Scientist: A tryptophan ends the chain of our target, the sulfurtransferase complex subunit TusB from Saccharospirillum. How does our 94-residue minibinder sit around it?

The target is: MAFLTLTQPPTPRQLALFHVWLTSEDRLLLREDARVMIWQPNPTEAQGYIRESDAQALGGERHPDWALINDADWVEMTQQQHPVVTW

The starting binder is: YSIFELYRKKIEDYFKDRIDENGIKLKLEEEKGGNGTMRIAFGDDDGDESFDPPTISINPKTAEFLDKDTDKIIKILDAIFEDFLEEKEEEEEQ

Colleague: All structures and outcomes here are predicted, and none is measured. That tryptophan, target W87, meets binder P53, P54, I80 and D83. On the binder's third strand, T55 and S57 pair through their backbones with target T86 and V84. Its second helix sets K72 against target W21 and D26, I76 against W21, P83 and V85, and E86 against R13. Each round mutates the parent, meaning the best design so far.

Scientist: What do F65Q and K72R do in the first round?

Colleague: The design ranks worse, so the parent stays. Loop residue Q65 gains contact with target H82, while R72 keeps the lysine's bonds and adds packing against target W21 and P83. The pose shifts, however, and binder P53 and I56 lose contacts. This round alone cannot assign blame.

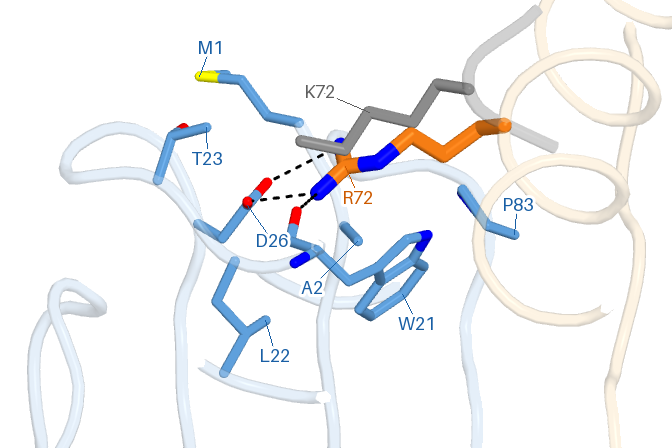
K72R, with the old side chain gray, the new one orange, and target residues including W21, D26 and P83 blue. The close-ups each come from a single predicted structure, whose polar contacts are dashed; the text follows the consensus of the predictions, so the two can differ.

Scientist: And K72H?

Colleague: It ranks about the same and isn't kept. Histidine gives up the hydrogen bond to target W21 and the salt bridge to D26, only grazing the surface. Those bonds seem dispensable in this parent.

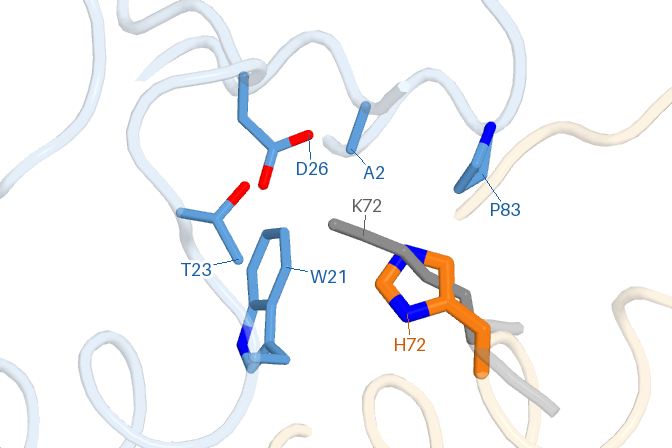
K72H beside target A2, W21, D26 and P83.

Scientist: What about K75R with D83L, both in the second helix?

Colleague: Computed binding goes down. R75 rests against target V20 and W21, where lysine hardly reached. L83 still packs but cannot make aspartate's hydrogen bonds to target Q14 and W87. That loss may outweigh the new contacts, though neither mutation is isolated.

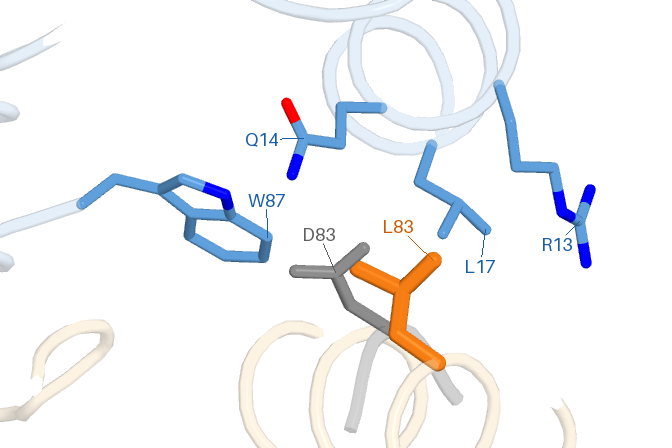
D83L among target R13, Q14, L17 and W87.

Scientist: How does E82D fare on that helix?

Colleague: It is predicted to be harmless, with no gain, so the parent stands. Either acid only brushes target R13 and L17. Binder K72 loses a hydrogen bond and E86 its salt bridge, at no evident cost.

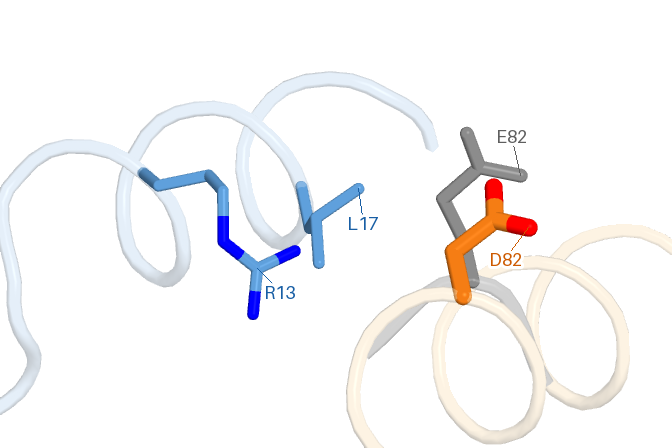
E82D near target R13 and L17.

Scientist: What happens with P54L and E87Q?

Colleague: The pair is predicted to improve binding, and this becomes the parent. In the third strand, proline touched target W87, whereas leucine covers V85 as well. Leucine also generally suits a strand better. Binder position 87 has no lasting contact before or after, so L54 is the likelier cause, though that is unproven.

The pose shifts too. Binder P53 and I56 lose packing, but S57 settles against target V84, N59 bonds to the backbone of target Q79, and F65 meets target H82.

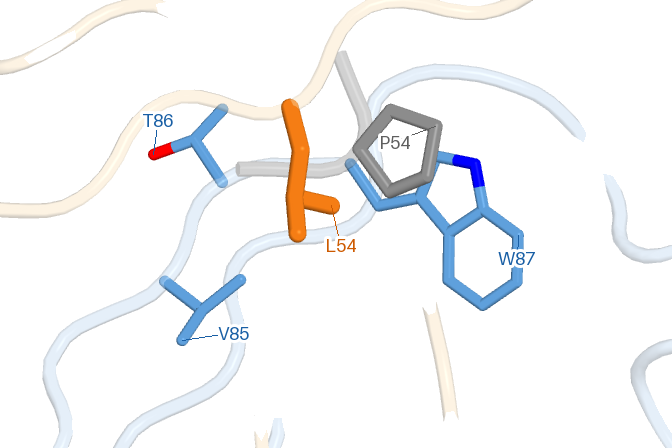
P54L alongside target V85, T86 and W87.

Scientist: From that parent, what do L54M and I76Q give?

Colleague: A design that ranks far worse. It has no reliable pose, so there are no new contacts to read. In the parent, L54 lies against target V85 and W87, and I76 against W21 and W87. A polar amide may suit those rings poorly, but the methionine could contribute.

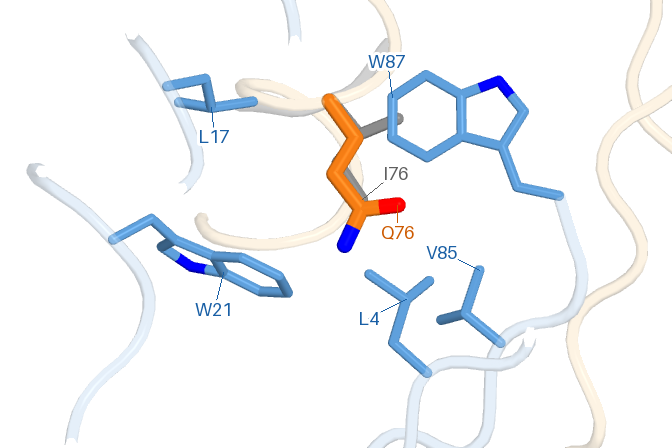
I76Q with target L17, W21, V85 and W87.

Scientist: And S57I with I73L?

Colleague: Computed binding goes down sharply. On the strand, I57 keeps its backbone pairing with target V84 and adds contact with W74. On the helix, L73 meets target P83 as isoleucine did. Binder F65 and D69 lose their packing on target H82 and P83, respectively, so the new shapes may disturb the fit along that loop.

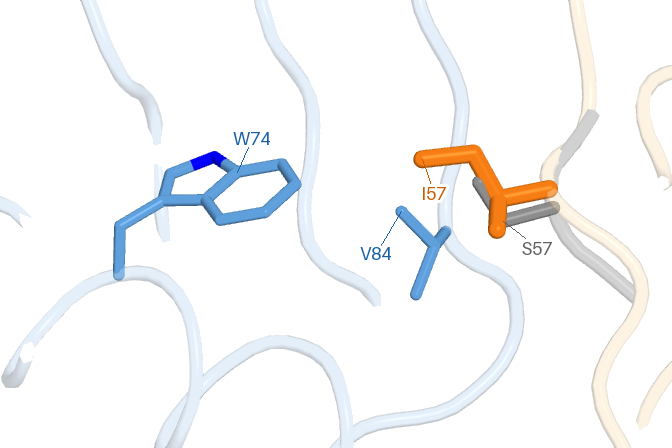
S57I next to target W74 and V84.

Scientist: What does I76N do?

Colleague: It is predicted to be very harmful, and the binder can no longer be placed with confidence. This time the mutation stands alone, which suggests that target W21 and W87 need a hydrophobic partner here, something a small amide cannot be.

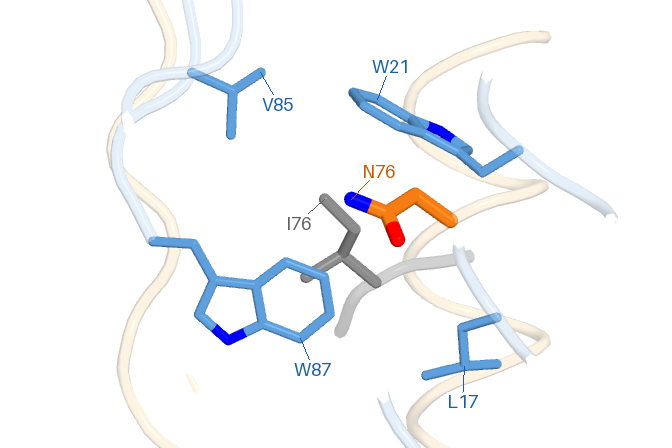
I76N amid target L17, W21, V85 and W87.

Scientist: How about F65A in the loop?

Colleague: That ranks far worse. Phenylalanine lay against target H82, which alanine scarcely reaches. Binder T62 also leaves H82, and N59 loses its bond to target Q79. The large ring probably supports this whole stretch of the interface.

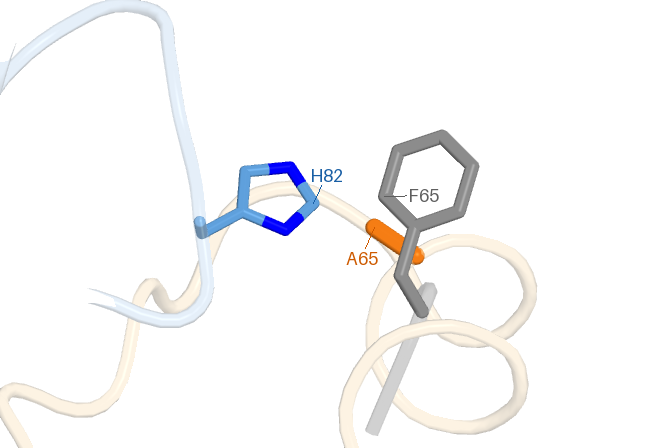
F65A with target H82.

Scientist: And F65L together with I76L?

Colleague: They are predicted to impair binding severely. L65 still meets target H82, but L76 keeps W21 and loses W87. Binder L54 comes off target V85, and E86 loses its salt bridge, although D52 and K72 gain bonds. Both replacements are hydrophobic, so shape seems to matter at one position or both.

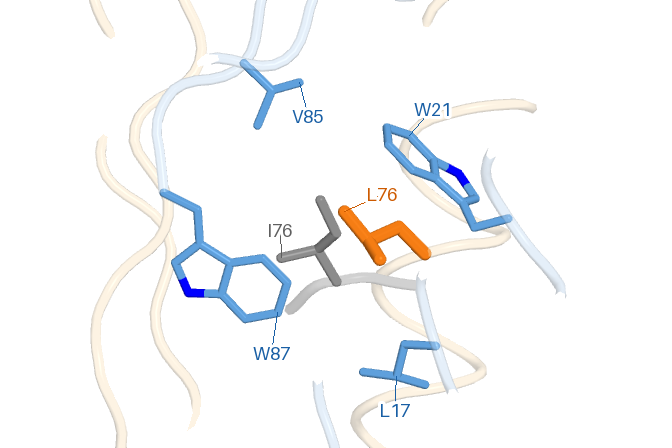
I76L with target L17, W21, V85 and W87.

Scientist: What comes of P53V and D83E?

Colleague: The design ranks worse. Loop position 53 is marginal to the interface either way. In this parent, D83 forms a salt bridge with target R13, whereas E83 only skims T11 and R13. The longer acid may misplace its charge, though the valine cannot be ruled out.

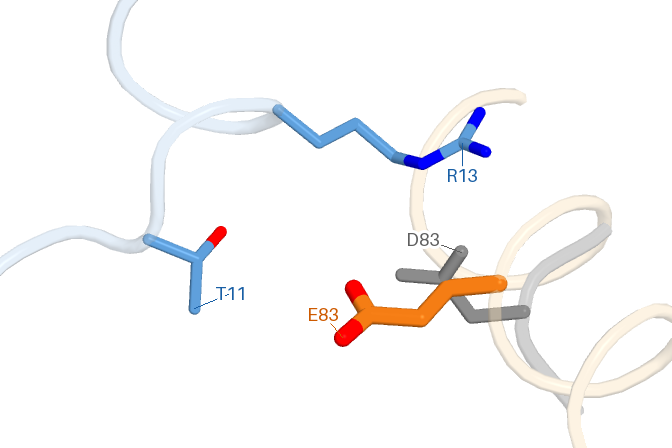
D83E near target T11 and R13.

Scientist: What about the loop mutations D52L and F65D?

Colleague: Computed binding goes down a long way. L52 loses aspartate's hydrogen bond and packing with target W87, and D65 loses the ring's contact with H82. Binder N59, T62 and D69 shed contacts too. The damage resembles that from F65A, but either mutation could contribute.

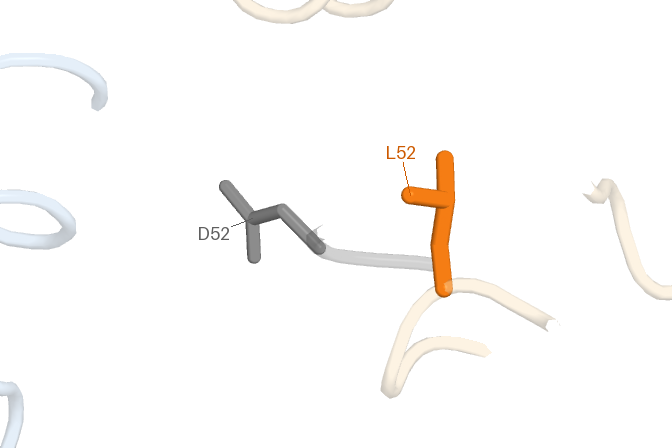
D52L, with the old binder laid onto the new pose and no target residue close enough to draw.

Scientist: And E86R, on the second helix?

Colleague: It is predicted to be harmful. Glutamate paired with target R13, while arginine finds no stable partner, plausibly because like charges repel. Binder F51 and D52 gain contacts with target W87, but L54, N59 and T62 lose others.

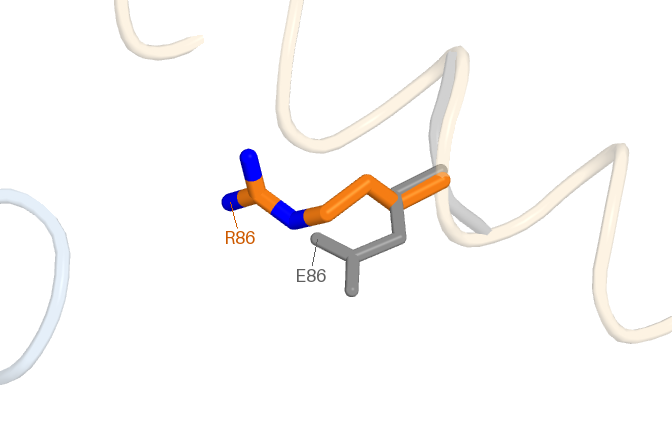
E86R, with the old binder overlaid on the new pose and no target residue within drawing range.

Scientist: What does K72R do by itself on this parent?

Colleague: Computed binding goes up, and this is the new parent. Arginine keeps lysine's hydrogen bonds and packing with target W21, gives up P83, and adds a salt bridge to D26. Its longer reach and broad charged tip probably let it serve W21 and D26 together. The first round's loss may therefore reflect F65Q or the different parent.

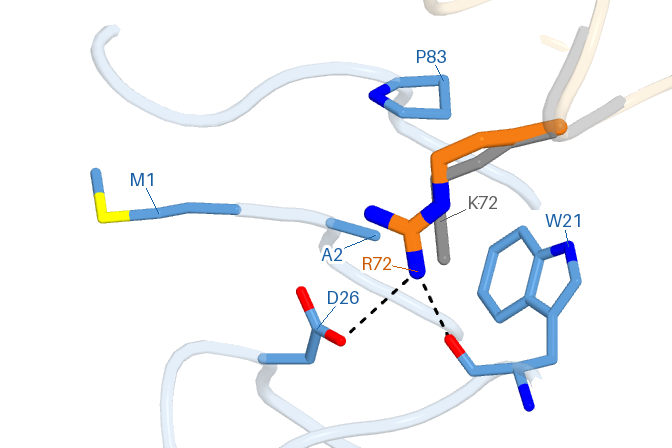
K72R beside target A2, W21, D26 and P83.

Scientist: And I76L alone?

Colleague: It ranks worse. Leucine retains target W21 and W87 and even adds L17, while binder D52 loses its hydrogen bond to W87. Isoleucine's branching may fit these rings better, and touching more residues need not mean a better fit.

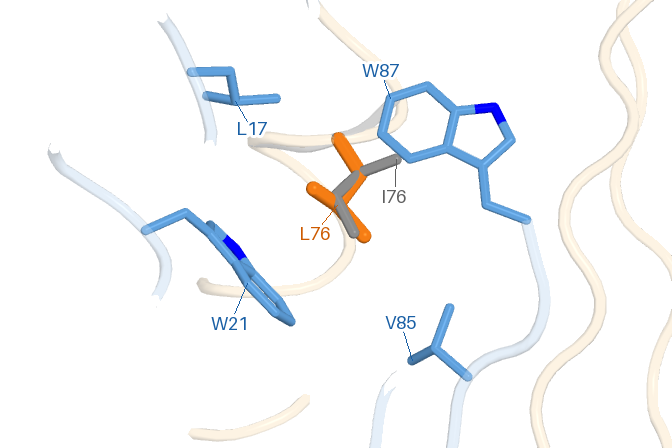
I76L among target L17, W21, V85 and W87.

Scientist: How do F65K and A79Q fare?

Colleague: They are predicted to impair binding greatly. K65 still reaches target H82, and the new glutamine on the helix rests on target L17, which alanine only grazed. Yet binder D52, L54 and N59 lose interactions with target W87, V85 and Q79, respectively. Losing the aromatic ring is a plausible cause given F65A, but it isn't isolated here.

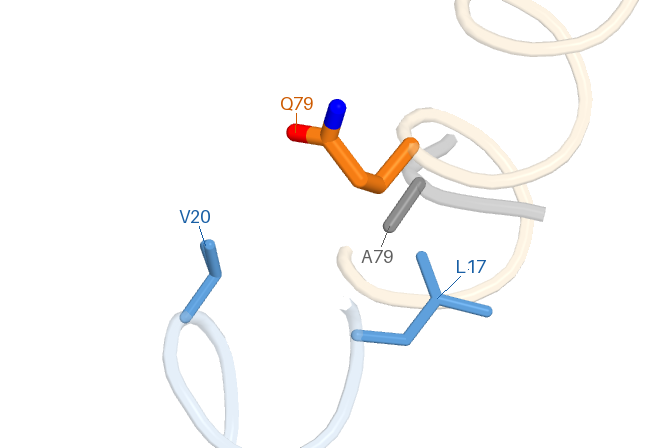
A79Q near target L17 and V20, with the old binder laid onto the new pose.

Scientist: What about E12D, in the first helix?

Colleague: Computed binding goes down. Neither acid has a persistent contact with the target. Binder D52 loses its hydrogen bond to target W87, but the contacts don't explain how this mutation would cause that.

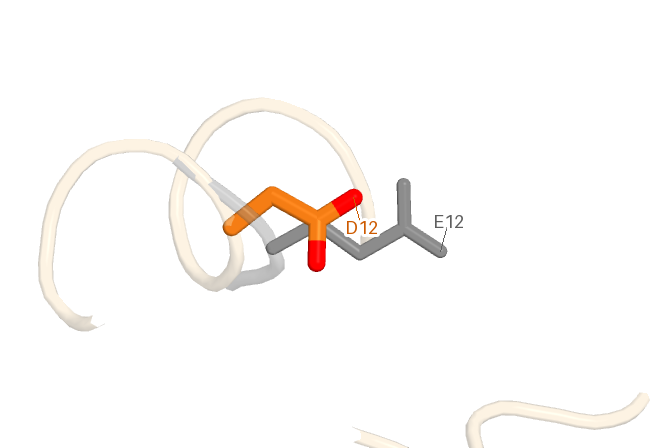
E12D, with no target residue near enough to draw.

Scientist: And T55I, in the third strand?

Colleague: It ranks worse, so the parent stays. The backbone pairing with target T86 survives, and isoleucine adds packing there. Binder D52, however, loses both its bond and its packing with target W87, which may cost more than the new contact returns.

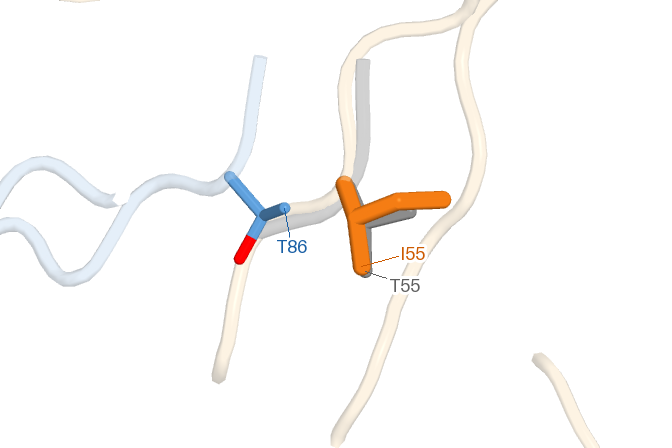
T55I alongside target T86.

Scientist: Which design comes out best overall?

Colleague: The one carrying P54L, K72R and E87Q. It ranks far better than the start, and its interface is predicted with confidence.

Its sequence is: YSIFELYRKKIEDYFKDRIDENGIKLKLEEEKGGNGTMRIAFGDDDGDESFDPLTISINPKTAEFLDKDTDRIIKILDAIFEDFLEQKEEEEEQ

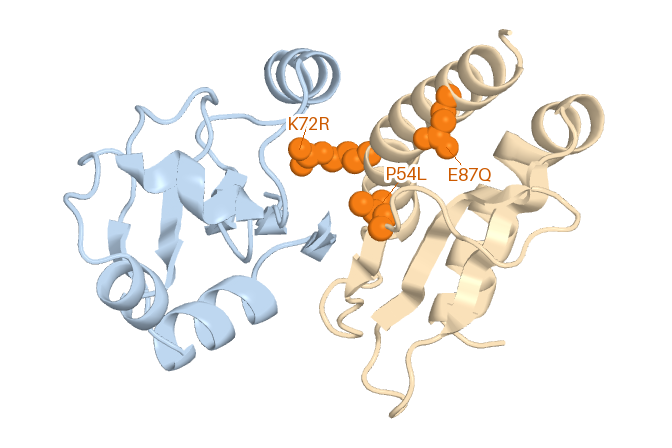
The whole final complex, with the target pale blue, the binder pale orange, and side chains that differ from the start as orange spheres.

Scientist: So what does this target want from a binder?

Colleague: The predictions favor a strand that pairs with target V84 and T86 through the backbones of binder S57 and T55, with hydrophobic side chains gathered around the target's tryptophans. Binder L54 covers target V85 and W87, I80 meets W87, and I76 spans W21 and W87. They also favor an aromatic ring at binder 65 against target H82.

Around that core, they favor matched polar partners: arginine at binder 72 for target W21 and D26, aspartate at 52 for target W87, and binder D83 and E86 for target R13.

They disfavor polar residues or even leucine at binder 76, removing the ring at 65, and a positive charge at 86. Extra hydrophobic contact at binder 55 or 57 appears only in designs that rank worse, so new packing seems worth having only when the fit around target W87 and H82 survives.